Biochemist: An isoleucine sits on a strand at the heart of this site, close to several aspartates. The target is the DUF4097 family beta strand repeat-containing protein from Streptococcus suis: ILSVQTYDGETVLLYNPVSEDGSYQAFDYQLVQDSLYLTSKSSPNHLYFSNNQASSAILKIPKKLLPLTNLNLNTRDSSLTMVDVQVSEQLALKATDTSLTMSDLQSPLASLQLEDTTLSISGGQSRDLTLKASDSIINLTSLYLSHASIELEDCVWKLNEFALENSLNCKAEDTILTFKPTTDISIDIT

The starting minibinder is: MILELAEKYFKRLPNGKVPRVRGNFVLVSDNGNIYLQLEDEDEEDKEIVKELEEEFRERIRRKRR

Co-folded model of the target and the binder:
Amino acid sequence: ILSVQTYDGETVLLYNPVSEDGSYQAFDYQLVQDSLYLTSKSSPNHLYFSNNQASSAILKIPKKLLPLTNLNLNTRDSSLTMVDVQVSEQLALKATDTSLTMSDLQSPLASLQLEDTTLSISGGQSRDLTLKASDSIINLTSLYLSHASIELEDCVWKLNEFALENSLNCKAEDTILTFKPTTDISIDIT
Amino acid sequence: MILELAEKYFKRLPNGKVPRVRGNFVLVSDNGNIYLQLEDEDEEDKEIVKELEEEFRERIRRKRR
Repeated sequence: ILSVQTYDGETVLLYNPVSEDGSYQAFDYQLVQDSLYLTSKSSPNHLYFSNNQASSAILKIPKKLLPLTNLNLNTRDSSLTMVDVQVSEQLALKATDTSLTMSDLQSPLASLQLEDTTLSISGGQSRDLTLKASDSIINLTSLYLSHASIELEDCVWKLNEFALENSLNCKAEDTILTFKPTTDISIDIT
Repeated sequence: MILELAEKYFKRLPNGKVPRVRGNFVLVSDNGNIYLQLEDEDEEDKEIVKELEEEFRERIRRKRR
């Protein structure tokens, strides 16, 4: 489980808050100027005796680095929470077998690719949202969107309390989609 | 079973466009067919949507392995 937070410090920190030395190695990050790339590490299949404390971590992002120019997340077999991260250009998320909870996200461009994933987002905005998902459960609430392009297979989709300035295009198969908009909308679906 | 519930309680969309709507709505896509239900205060409609949601969640669970 990884918790991504902001704080008033100077550098990006990644640590295990309950281990004796605070070390943690289940995720790697790379900061290139103002762009953050976060990737889950592959675990060996032979961790039958691993202490599960090593699966907890905190990543702290200095508030002075916000908005990030780009935020790139690549996760597998993970659980991740993220609060109050602003991005000035692009958020890119690729997730497999992951549980993700995010709140108060802002990014002009958002590109999400999900497989066997549960995603919950509460609060935020995006000008262009592109989402592709399979075998996933997706709950999005309190979002302000302009353009959305959604492609789903074998999903449960909920988009609640949202505003849409322009258009939403949806391609869906074997999927149920619930929409609770705060504005009058029109949706293209195939 | 999903097709039966959708055909009985939902309206099939012939061209894939959802009309401009006010309020909540539910779409079901199954086997190339797209169905629309405008969600309102009727408790029967809410229960049908709940049953459909659970069926799709079960499909996801059955695919794990």

How do they meet?

Structural biologist: Every structure and binding effect here is a model's prediction, with no assay behind it. The binder's first strand pairs with the target strand carrying that isoleucine, Ile176, while its second helix lies alongside and a loop follows target residues 184 to 189. The binder has 65 residues, so every higher number belongs to the target.

Biochemist: With phenylalanine 56 to histidine and isoleucine 60 to valine, would the binder lose grip?

Structural biologist: Yes, its predicted grip loosens greatly. On the second helix, Phe56 rests against target Asp174, Thr175 and Ile176, and Ile60 against Asp135, Asp154 and Cys155. Smaller replacements may cover these patches poorly, but the variant has no reliable pose, and neither mutation can be singled out.

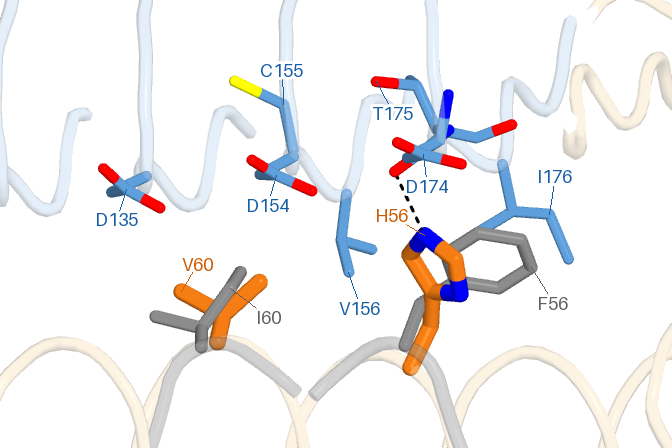
Phenylalanine 56 to histidine and isoleucine 60 to valine near target Asp154 and Ile176, with old side chains gray, new ones orange and target residues blue. Here and below, any dashes link polar atoms that lie close in one sampled model; only those that persist from model to model count as bonds in the text.

Biochemist: Is isoleucine 60 to histidine alone likely to hurt the interaction?

Structural biologist: Yes, it is predicted to hurt. A flat, polar ring may fit against target Asp154 and Cys155 less well than branched isoleucine, though this complex cannot be modelled confidently either.

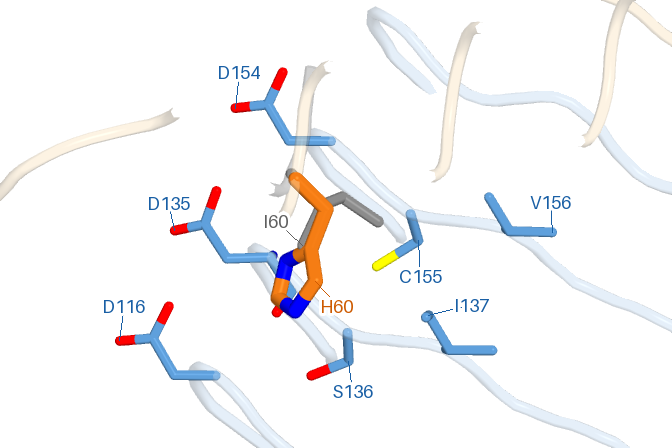
Isoleucine 60 to histidine, near target Asp135, Asp154 and Cys155.

Biochemist: Does valine 28 to glutamine make a better binder?

Structural biologist: No, a far worse one is predicted. Val28, on the first strand, leans on target Ile176. Glutamine's placement is uncertain, but it probably sacrifices both a hydrophobic match and valine's preference for strands.

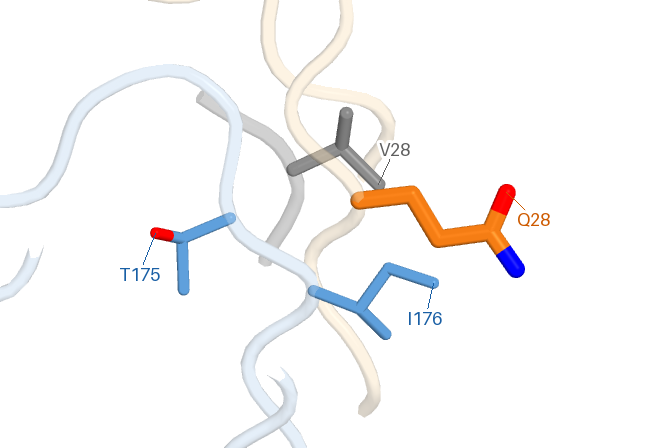
Valine 28 to glutamine, beside target Thr175 and Ile176.

Biochemist: Might the serine 29 to lysine variant bind more poorly?

Structural biologist: No, better binding is expected, making it the best design so far. Lysine keeps serine's strand hydrogen bonds to target Ala172, Asp174 and Thr175, and adds a salt bridge to Glu173 and a bond to Thr190's backbone. Its reach and charge apparently outweigh the binder loop's lost backbone bonds to Ile185 and Ile189.

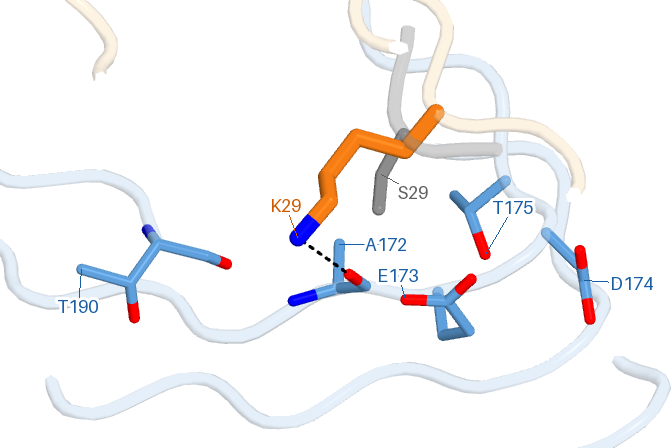
Serine 29 to lysine, with target Glu173 and Thr190.

Biochemist: Would adding phenylalanine 25 to tyrosine and phenylalanine 56 to isoleucine strengthen or weaken binding?

Structural biologist: They are predicted to weaken it greatly. On the first strand, Tyr25 retains target Phe179 and Ile187 but loses Ile189. Ile56 keeps Thr175 and Ile176 while trading Asp174 for Cys155 and Val156. Either a hydroxyl among hydrophobic residues or the helix's missing ring could be responsible.

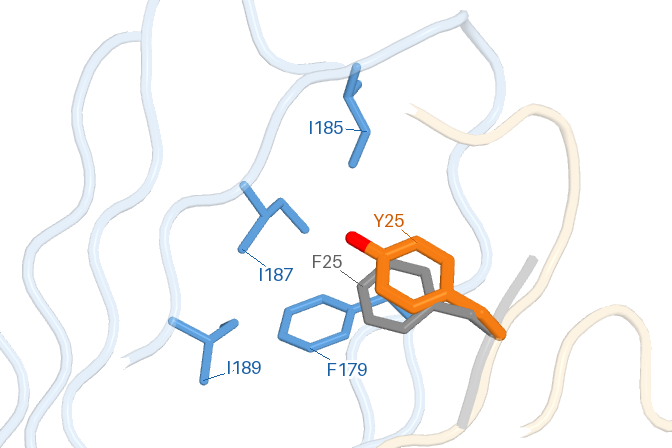
Phenylalanine 25 to tyrosine, among target Phe179, Ile187 and Ile189.

Biochemist: Would proline 14 to lysine with isoleucine 60 to arginine loosen the grip?

Structural biologist: Yes, the modelled grip loosens. Loop position 14 has no lasting target contact either way. Arg60 bonds to the backbone of target Asp135 but abandons Asp154 and Cys155. Packing may matter more than charge here, although removing proline could also unsettle the loop.

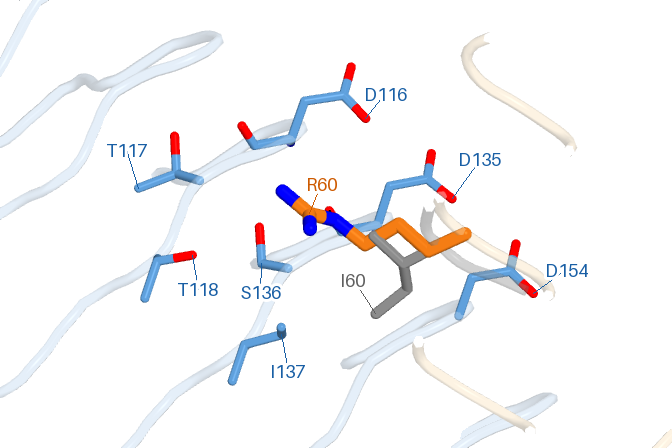
Isoleucine 60 to arginine, near target Asp135 and Asp154.

Biochemist: Are aspartate 30 to phenylalanine and arginine 64 to lysine likely to hurt?

Structural biologist: No, they are predicted to help, and both join Lys29 in the best design so far. Asp30, on the first strand, sits near the similarly charged target Asp174; phenylalanine packs against it instead, plausibly relieving repulsion. Near the binder's end, Lys64 still touches Asp116 but loses arginine's bonds to the target backbone. Binder Arg59 also gains salt bridges to Asp154 and Asp174. The credit belongs to the pair.

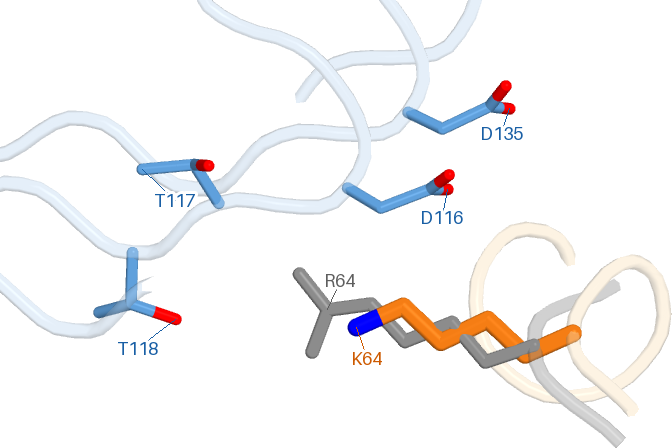
Arginine 64 to lysine, near target Asp116 and Asp135.

Biochemist: Do proline 19 to leucine and arginine 20 to lysine improve the binder?

Structural biologist: No, predicted binding is about the same, so neither is kept. Leucine has the backbone NH that proline lacks, and this previously unengaged loop position now pairs with target Ile187. Lys20, like arginine, only grazes the target. The added bonding brings no evident benefit.

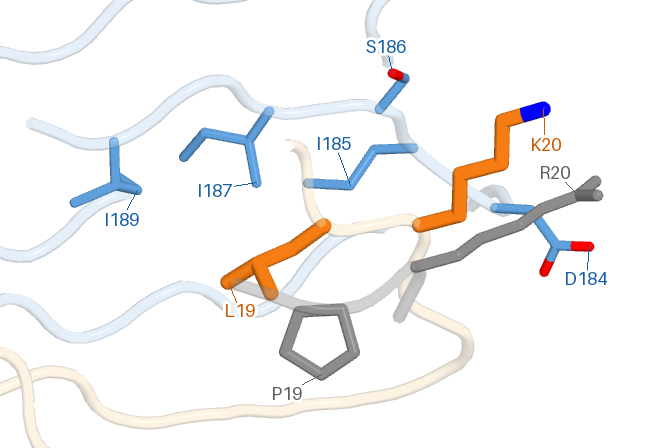
Proline 19 to leucine and arginine 20 to lysine, along target Ile185, Ser186 and Ile187.

Biochemist: Might arginine 22 to lysine with arginine 57 to isoleucine bind more poorly?

Structural biologist: No, similar binding is expected, and the best design so far stands. Loop position 22 loses only a faint contact with target Asp184. On the helix, Ile57 keeps Ile137 and removes a positive charge near Lys158, but lets go of Val156. These effects may cancel.

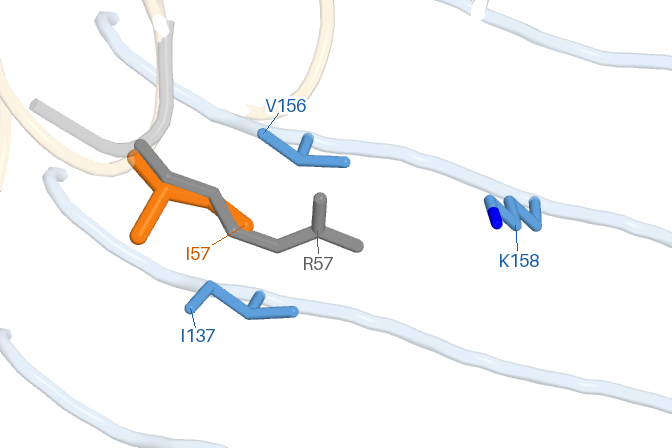
Arginine 57 to isoleucine, near target Ile137, Val156 and Lys158.

Biochemist: Do leucine 27 to arginine and glutamate 39 to alanine strengthen or weaken binding?

Structural biologist: They are predicted to weaken it sharply. Arg27 keeps leucine's strand pairing and contacts with target Leu177 and Ile189, even reaching Thr190, but brings a charge into hydrophobic surroundings. Binder Lys29 loses its own bond to Thr190, and loop residue Ala39 forfeits glutamate's salt bridge to Lys180. Either mutation could be costly.

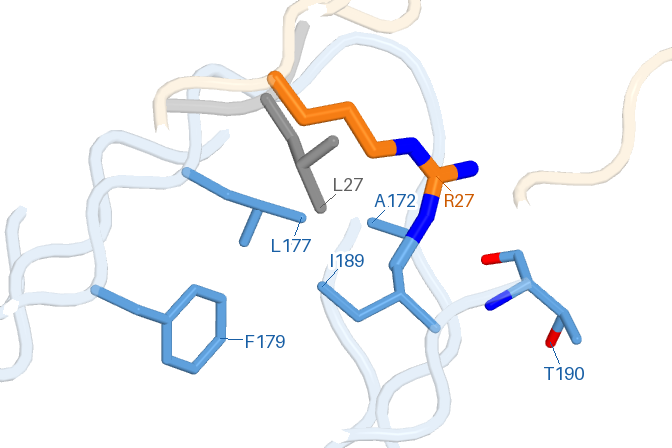
Leucine 27 to arginine, among target Leu177, Ile189 and Thr190.

Biochemist: Would a variant with arginine 20 to lysine and valine 21 to methionine lose grip?

Structural biologist: No, its predicted grip tightens, and it becomes the best design so far. Both old residues merely brush target Ile185. Now Lys20 forms a salt bridge with Asp188, Met21 pairs backbones with Ile187, and binder Arg22 bonds to Asp184's backbone. Since Lys20 brings no gain alongside Leu19, this combination probably works by reseating the loop.

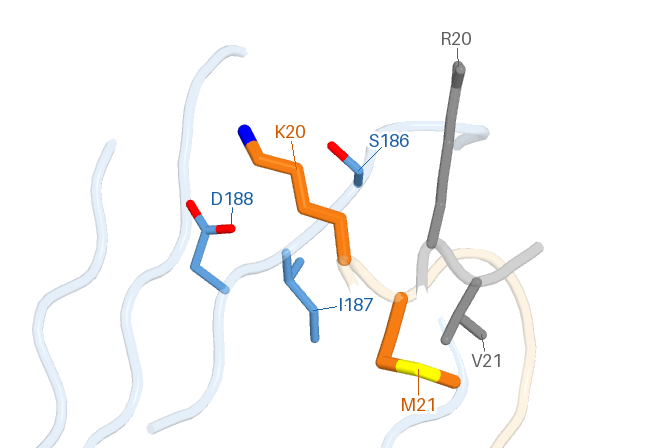
Arginine 20 to lysine and valine 21 to methionine beside target Ile187 and Asp188, with the old binder overlaid on the new pose.

Biochemist: Is arginine 22 to lysine with valine 28 to alanine likely to hurt?

Structural biologist: Yes, weaker binding is predicted. Lys22 touches target Asp184 without arginine's salt bridge or hydrogen bond, and the loop's links to Asp188 and Ile187 through Lys20 and Met21 weaken. Ala28 scarcely reaches Ile176, which valine covers. Both losses plausibly contribute.

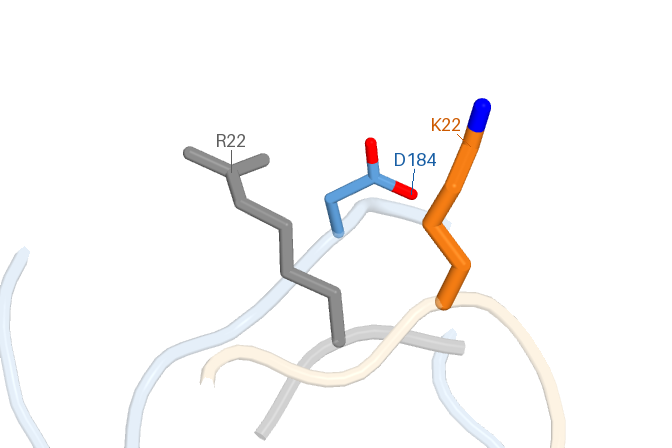
Arginine 22 to lysine beside target Asp184, with the old binder overlaid on the new pose.

Biochemist: Does glycine 16 to proline make a better binder?

Structural biologist: No, a worse one, by prediction. Gly16 has no stable target contact at this stage, and proline only skims Ile189 and Thr190. Its rigid ring may distort the loop, since binder Lys20 loses its salt bridge and Arg22 its bond to Asp184's backbone.

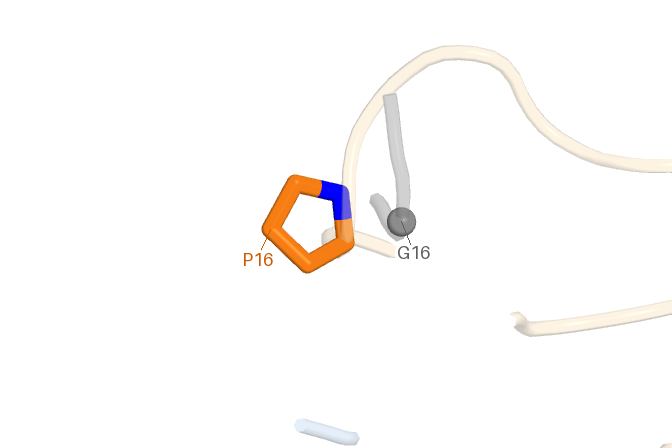
Glycine 16 to proline, with no target residue near enough to draw.

Biochemist: Might valine 18 to asparagine give poorer binding?

Structural biologist: Yes, poorer binding is expected. Val18 lies against target Ile189, whereas polar asparagine hardly engages it. Binder Lys20, Met21 and Arg22 each lose a polar link too, suggesting that valine anchors the loop.

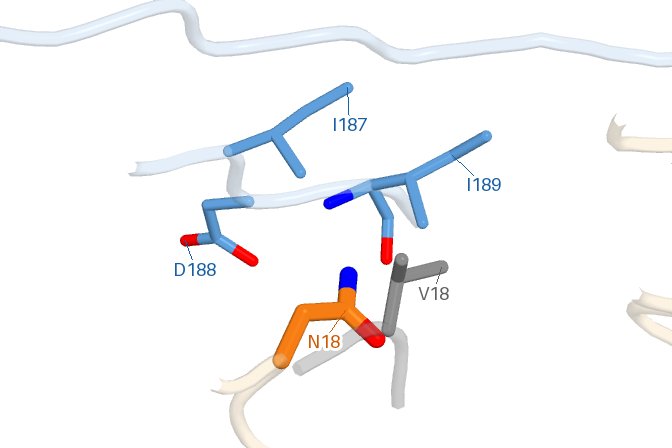
Valine 18 to asparagine near target Ile187 and Ile189, with the old binder overlaid on the new pose.

Biochemist: Would arginine 22 to lysine with lysine 29 to arginine strengthen or weaken binding?

Structural biologist: They are predicted to weaken it. Lys22 loses arginine's hold on target Asp184, Ile185 and Ser186. Arg29 preserves the strand pairing but lacks lysine's Glu173 salt bridge and Thr190 bond. Charge is unchanged, so side-chain shape presumably matters at one or both positions.

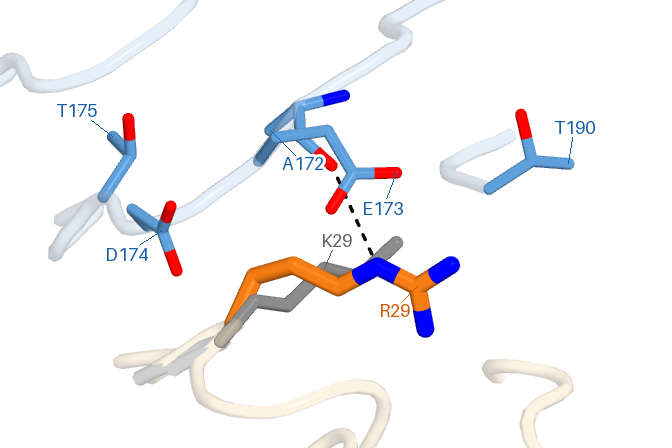
Lysine 29 to arginine, with target Glu173 and Thr190.

Biochemist: Which design is best overall?

Structural biologist: The one carrying Lys20, Met21, Lys29, Phe30 and Lys64. Its interface is confidently modelled, and it is predicted to bind far better than the start: MILELAEKYFKRLPNGKVPKMRGNFVLVKFNGNIYLQLEDEDEEDKEIVKELEEEFRERIRRKKR

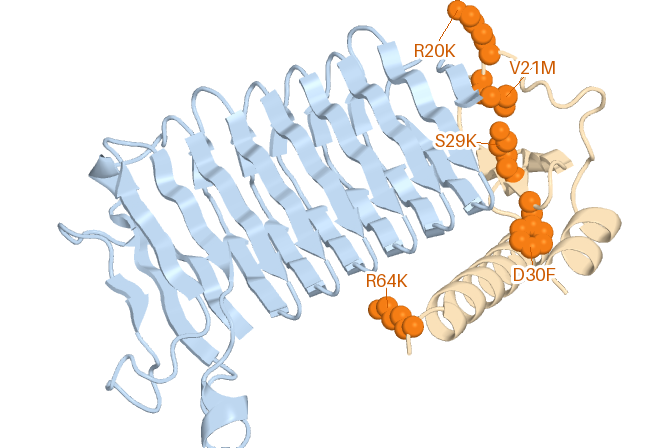
The final complex, with the target pale blue, the binder pale orange and side chains differing from the start as orange spheres.

Biochemist: What does this target want from a binder?

Structural biologist: The predictions favor a paired strand with hydrophobic side chains: binder Phe25 and Leu27 against target Leu177, Phe179 and Ile189, and Val28 against Ile176. On the helix, they favor aromatic Phe56 and branched Ile60. Near target Glu173 and Asp174, they prefer lysine at 29 and, tentatively, an uncharged residue at 30. The loop does best with flexible Gly16, hydrophobic Val18, and Lys20 and Arg22 flanking Met21 to reach target Asp188 and Asp184.

They argue against polar or charged replacements at the packing positions, proline at 16, and treating lysine and arginine as interchangeable.